# Fitting a minibinder to a helix-turn-helix domain

How does a protein grip a surface where flexible, positively charged side chains surround small nonpolar patches? Covering nonpolar atoms is usually favorable, but pulling charges out of water is costly. Our target, an HTH cro/C1-type domain-containing protein, poses this problem to an 82-residue minibinder.

Target sequence: MSISYKRLWKLLIDRDMKKKDLIEASGISTASMAKLGRGDNITTEVLLKICKALDCELEDIMEIDRG

Starting binder: SEEEDAADENLDDIPATDKTIDTTMAEMEAVDPKLADIGLDILVDGGSNKTISKVSAALAKKDPELGLTFKKLAKKIKRAAS

All structures and binding outcomes here are computed, not measured. Each mutant is made from and compared with the template, the best design so far, which changes only where stated. Residues belong to the binder unless marked as the target's.

## Helices 1 and 4 and their neighbors

Problem: What's the binding verdict on M to Q at position 25?

Solution: Unfavorable, with weaker binding predicted. M25 rests against target T30, which the more polar glutamine only grazes. Although L40 gains contacts, D41 loses its salt bridge to target K19, and V44 leaves target W9.

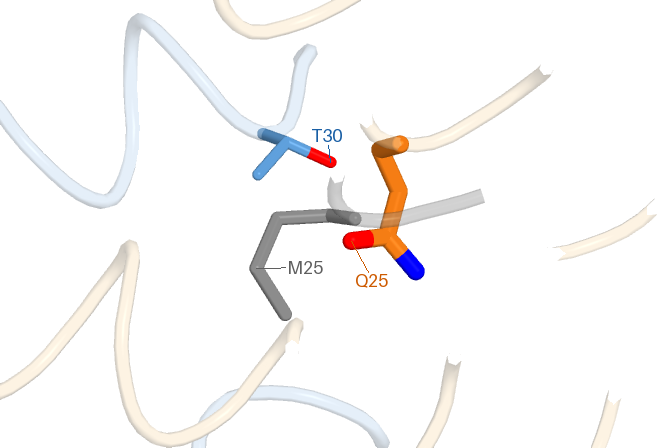
M to Q at position 25 beside target T30, with the old side chain gray, the new orange and the target blue. Here and below, any dashes link polar atoms that lie close in one sampled model; the text counts only contacts that most of the models share.

Problem: What does I to L at position 77 do to binding?

Solution: Predicted binding is essentially unaltered. These equally sized, nonpolar side chains both lie against target R38. The template keeps isoleucine.

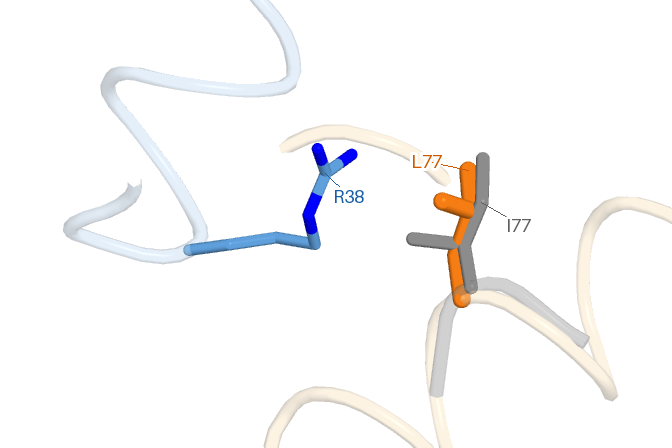
I to L at position 77, with target R38.

Problem: Does D to H at position 22 make a weaker or stronger partner?

Solution: Far weaker, the prediction suggests. D22 hydrogen-bonds to the backbone of target T30 and A31, at a helix start where exposed NH groups welcome oxygen acceptors. Histidine's ring may fit poorly, but no reliable pose emerges.

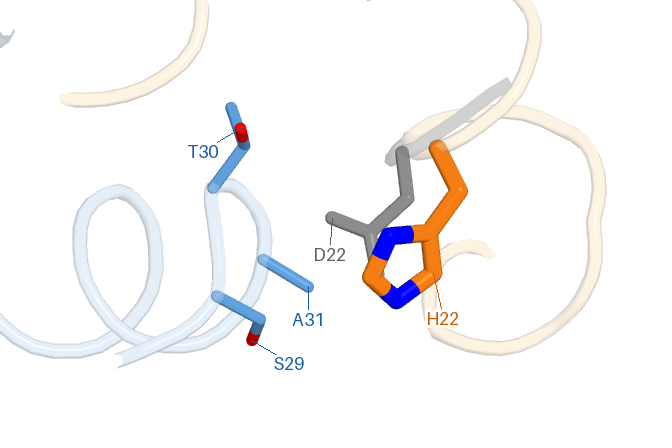
D to H at position 22, overlaid on the template's pose near target S29, T30 and A31.

Problem: What's the verdict on D to R at position 22 with D to G at position 45?

Solution: Much weaker predicted binding. Arginine lacks D22's acceptor oxygens, and glycine cannot keep D45's salt bridge to target K19. Either loss could matter, and the binder's placement is uncertain.

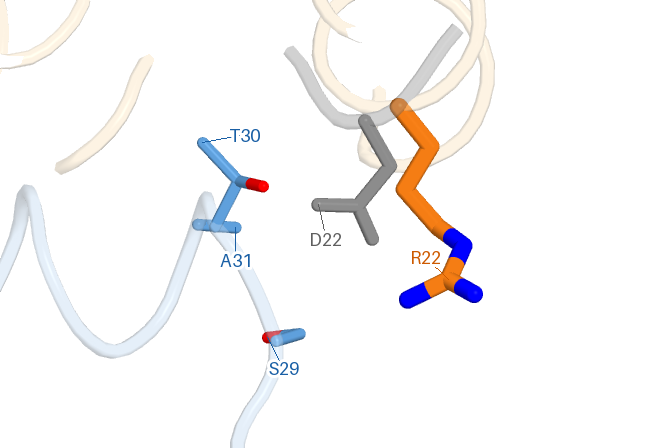
D to R at position 22, overlaid on the template's pose near target S29, T30 and A31.

Problem: How does binding respond to M to F at position 25 with A to K at position 30?

Solution: Predicted binding is enhanced, and this mutant becomes the template. F25 covers target T30, perhaps more firmly than flexible methionine, while K30 makes no lasting contact. L40 also gains target K20, and L43 gains target A34. Neither substitution is tested alone.

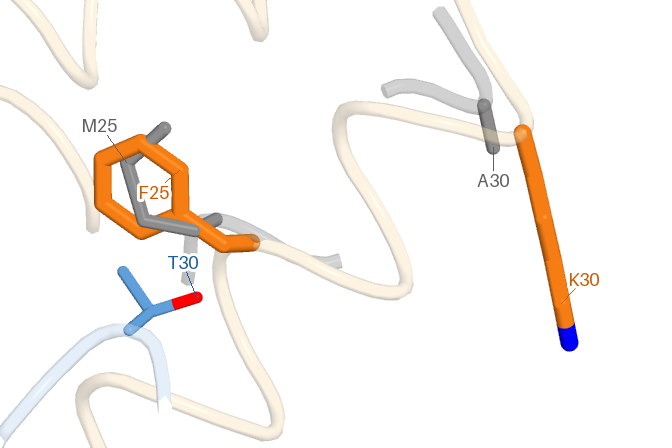
M to F at position 25 and A to K at position 30, with target T30.

Problem: Is the partner weaker or stronger with D to E at position 22?

Solution: Apparently neither, by prediction. Glutamate keeps both backbone hydrogen bonds, adds one to target S29, and lies against target S29 and T30. Contacts lost by L40 and I77 may offset those gains. D22 stays.

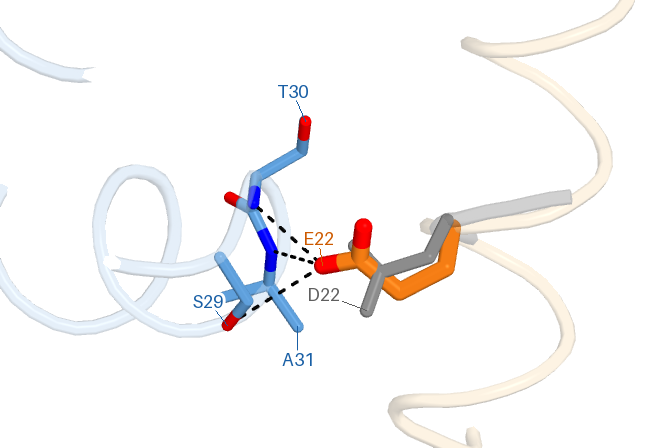
D to E at position 22, with target S29, T30 and A31.

Problem: What's the verdict on F to T at position 25 with D to W at position 37?

Solution: Strongly unfavorable for predicted binding. No dependable pose emerges, but likely costs are the ring covering target T30 and D37's salt bridge to target K18.

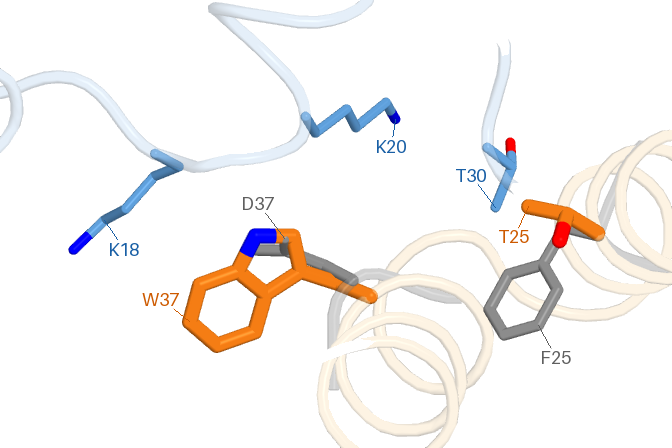
F to T at position 25 and D to W at position 37, with target K18, K20 and T30.

Problem: What follows from F to W at position 25 with D to G at position 41?

Solution: Greatly reduced predicted binding, without a trustworthy pose. Tryptophan may crowd target T30, while glycine removes the salt bridge to target K19 and may loosen binder helix 2.

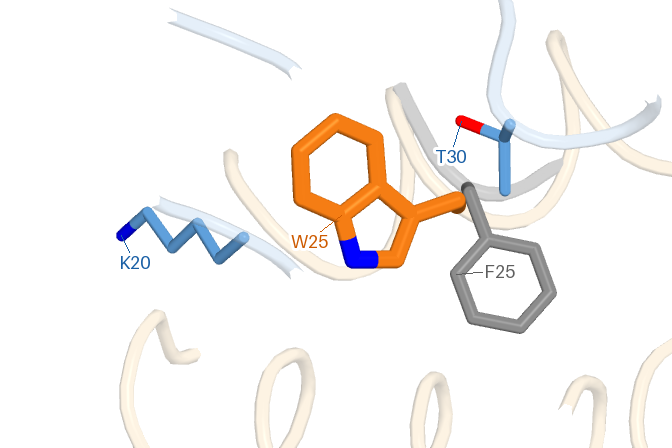
F to W at position 25, with target K20 and T30.

## Along the target helix from T30 to R38

Problem: Does I to W at position 77 make a weaker or stronger partner?

Solution: Stronger, the prediction suggests, and W77 enters the template. Isoleucine reaches only target R38, whereas tryptophan spans target A34, K35 and R38 and adds a backbone hydrogen bond with that arginine. Its broad ring probably suits the hydrocarbon stems of these basic residues. V44 also gains target G37, though L40 leaves target K20 and I23.

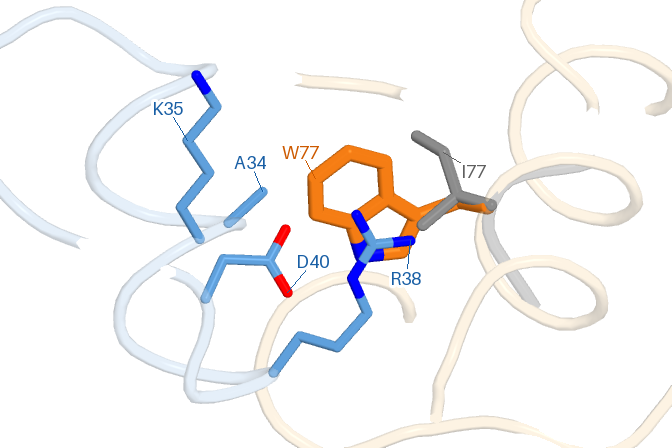
I to W at position 77, with target A34, K35, R38 and D40.

Problem: What's the verdict on L to I at position 43 with W to Y at position 77?

Solution: Unfavorable, with weaker modelled binding. I43 still meets target A34, but tyrosine loses target K35 and the backbone hydrogen bond. The smaller ring is a plausible cause, though I43 may contribute.

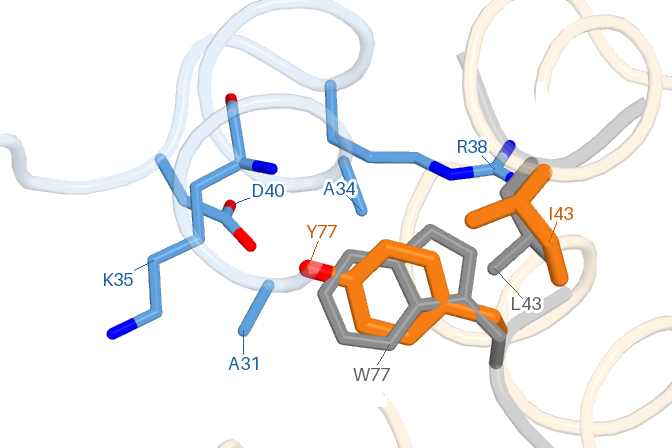
L to I at position 43 and W to Y at position 77, with target A34, K35 and R38.

Problem: How does binding respond to L to I at position 43 with W to V at position 77?

Solution: Predicted binding is reduced. Short valine only brushes target R38, and V44 loses target G37. L40 regains target K20 and I23, apparently without making up the difference.

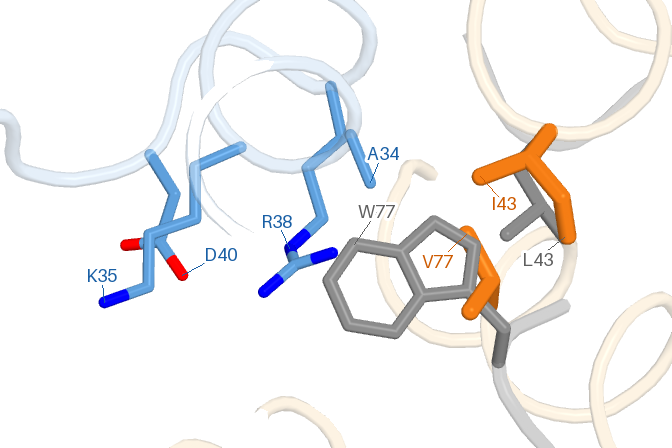
L to I at position 43 and W to V at position 77, with target A34, K35 and R38.

Problem: Does D to N at position 22 with A to D at position 80 make a weaker or stronger partner?

Solution: Stronger, by prediction, and both join the template. N22 preserves the backbone hydrogen bonds, so they need no negative charge. D80, like alanine, only skims target R38. Charge attraction there might help, but the contacts do not explain the gain.

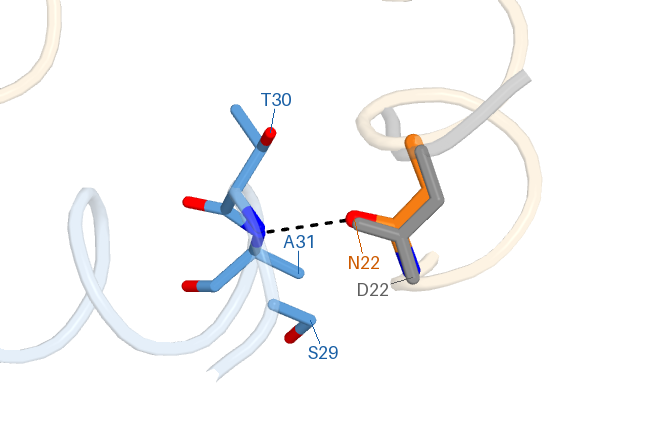
D to N at position 22, with target S29, T30 and A31.

## Helix 2 and the target's lysines

Problem: What's the verdict on L to R at position 40?

Solution: Far weaker predicted binding. Leucine nestles against target K19 and M33, whereas arginine meets target T30 instead, and V44 loses target G37. A positive charge probably suits neither this nonpolar patch nor the surrounding lysines.

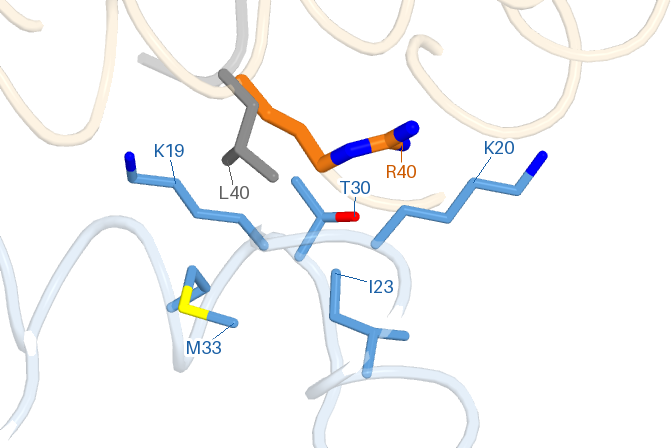
L to R at position 40, with target K19, T30 and M33.

Problem: What follows from E to L at position 29 with D to T at position 37?

Solution: Sharply reduced predicted binding, with no settled placement. The template's E29 and D37 pair with target K20 and K18, respectively. Neutral replacements cannot form these salt bridges, which may help orient the binder.

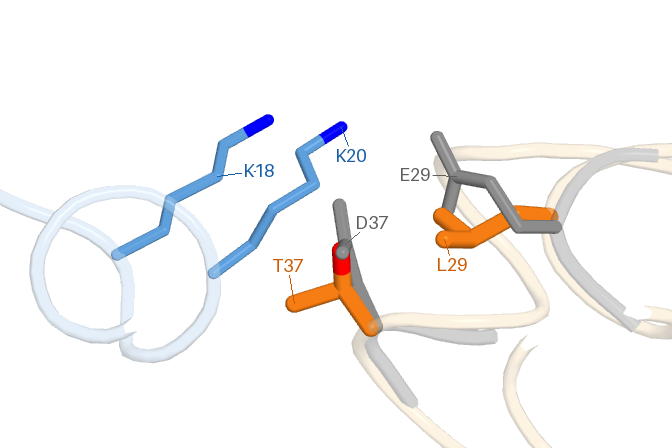
E to L at position 29 and D to T at position 37, overlaid on the template's pose near target K18 and K20.

Problem: Does I to M at position 21 with V to Q at position 44 make a weaker or stronger partner?

Solution: Much weaker, as computed, and the pose is uncertain. I21 covers target T30 and A31, while V44 sits among target W9, K19, M33 and G37. Burying a polar amide there could be costly, although methionine may share the blame.

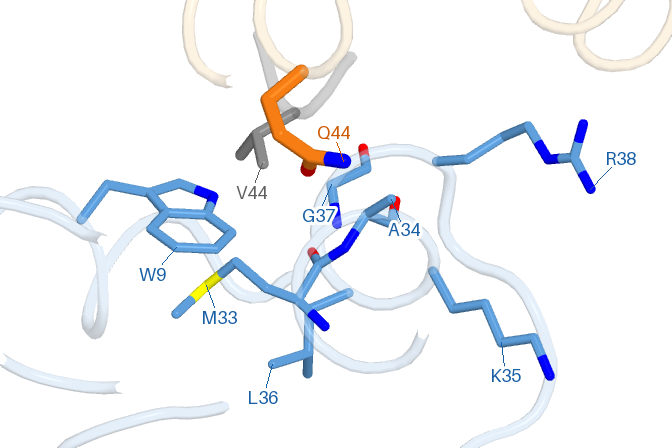
V to Q at position 44, overlaid on the template's pose near target W9, M33 and G37.

## The packing surface and its rim

Problem: What's the verdict on W to D at position 77?

Solution: Very unfavorable, with much weaker binding expected. Aspartate forms a salt bridge with target R38, but this apparently cannot replace tryptophan's broad packing.

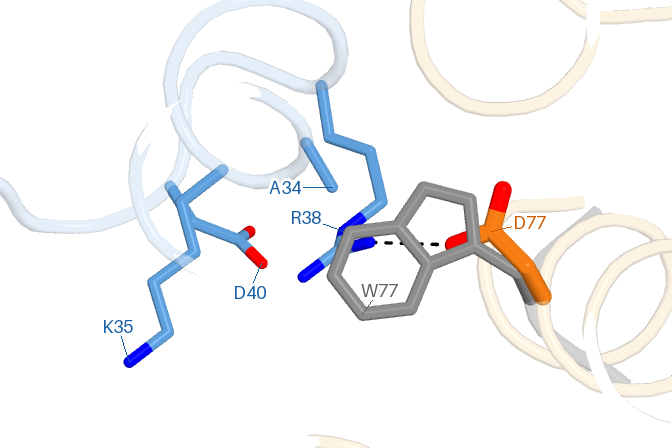
W to D at position 77, with target A34, K35, R38 and D40.

Problem: How does binding respond to F to M at position 25 with L to I at position 43?

Solution: Modelled binding is reduced. Both positions keep their partners, yet L40 loses target M33 and V44 loses target G37. Side-chain shape may influence how the neighbors settle.

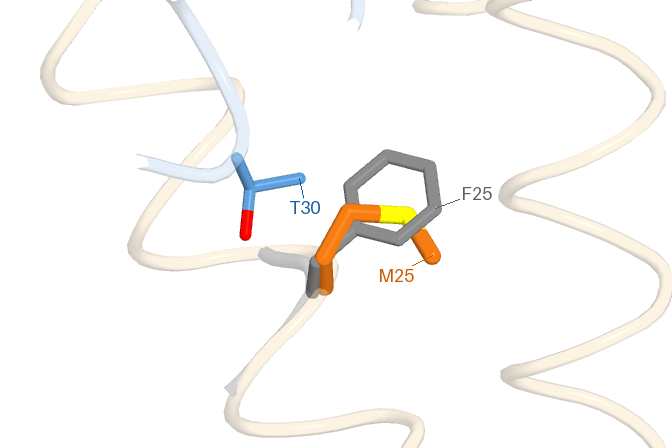
F to M at position 25, with target T30.

Problem: Does D to W at position 80 make a weaker or stronger partner?

Solution: Weaker, the prediction suggests. Tryptophan makes fuller contact with target R38, so packing does not explain the result. Losing a negative charge near a basic surface might.

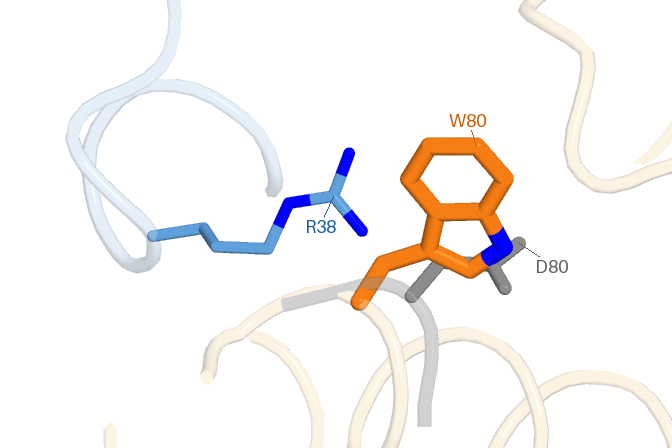
D to W at position 80, with target R38.

Problem: What's the verdict on L to F at position 43 with V to M at position 44?

Solution: Unfavorable, with weaker computed binding. Both larger residues retain their target partners, but L40 loses target K19. The extra bulk may keep helix 2 from seating closely.

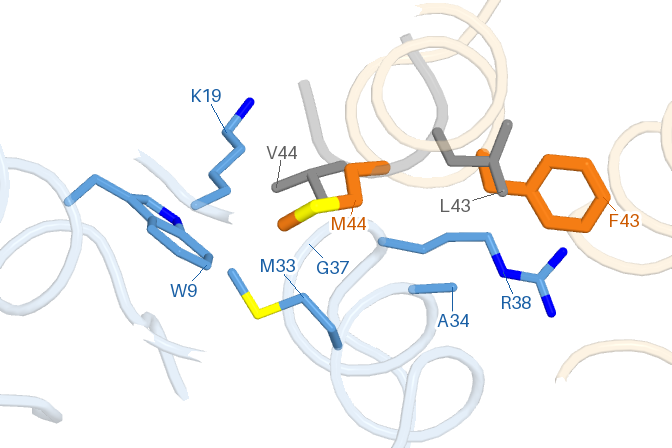
L to F at position 43 and V to M at position 44, with target W9, K19, M33, A34 and G37.

## The whole interface

The best design carries N22, F25, K30, W77 and D80, and is predicted to bind far better than the start.

Final binder: SEEEDAADENLDDIPATDKTINTTFAEMEKVDPKLADIGLDILVDGGSNKTISKVSAALAKKDPELGLTFKKLAKKWKRDAS

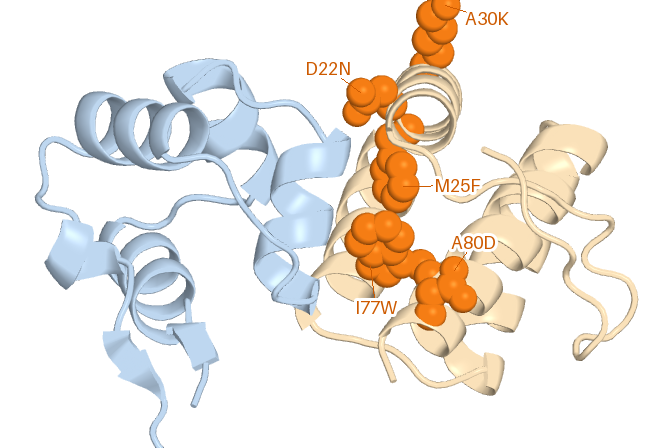
The final complex, with the target pale blue, the binder pale orange and side chains that differ from the start as orange spheres.

The predictions favor nonpolar packing bordered by acids. L40 and V44 cover the patch around target M33, with L43 against target A34. I21 and F25 meet target T30, and a broad aromatic W77 spans target A34, K35 and R38. Position 22 calls for an oxygen acceptor facing the target backbone, whether from asparagine, aspartate or glutamate. Around these, D18, E29, D37, D41 and D45 pair with target lysines.

Single substitutions argue against histidine at 22, glutamine at 25, arginine at 40, aspartate at 77 and tryptophan at 80. Paired substitutions, less conclusively, discourage removing the acids, reshaping L43, or making position 44 larger or polar. On this basic target, the predictions favor negative charge where it complements close packing, but not where it replaces it.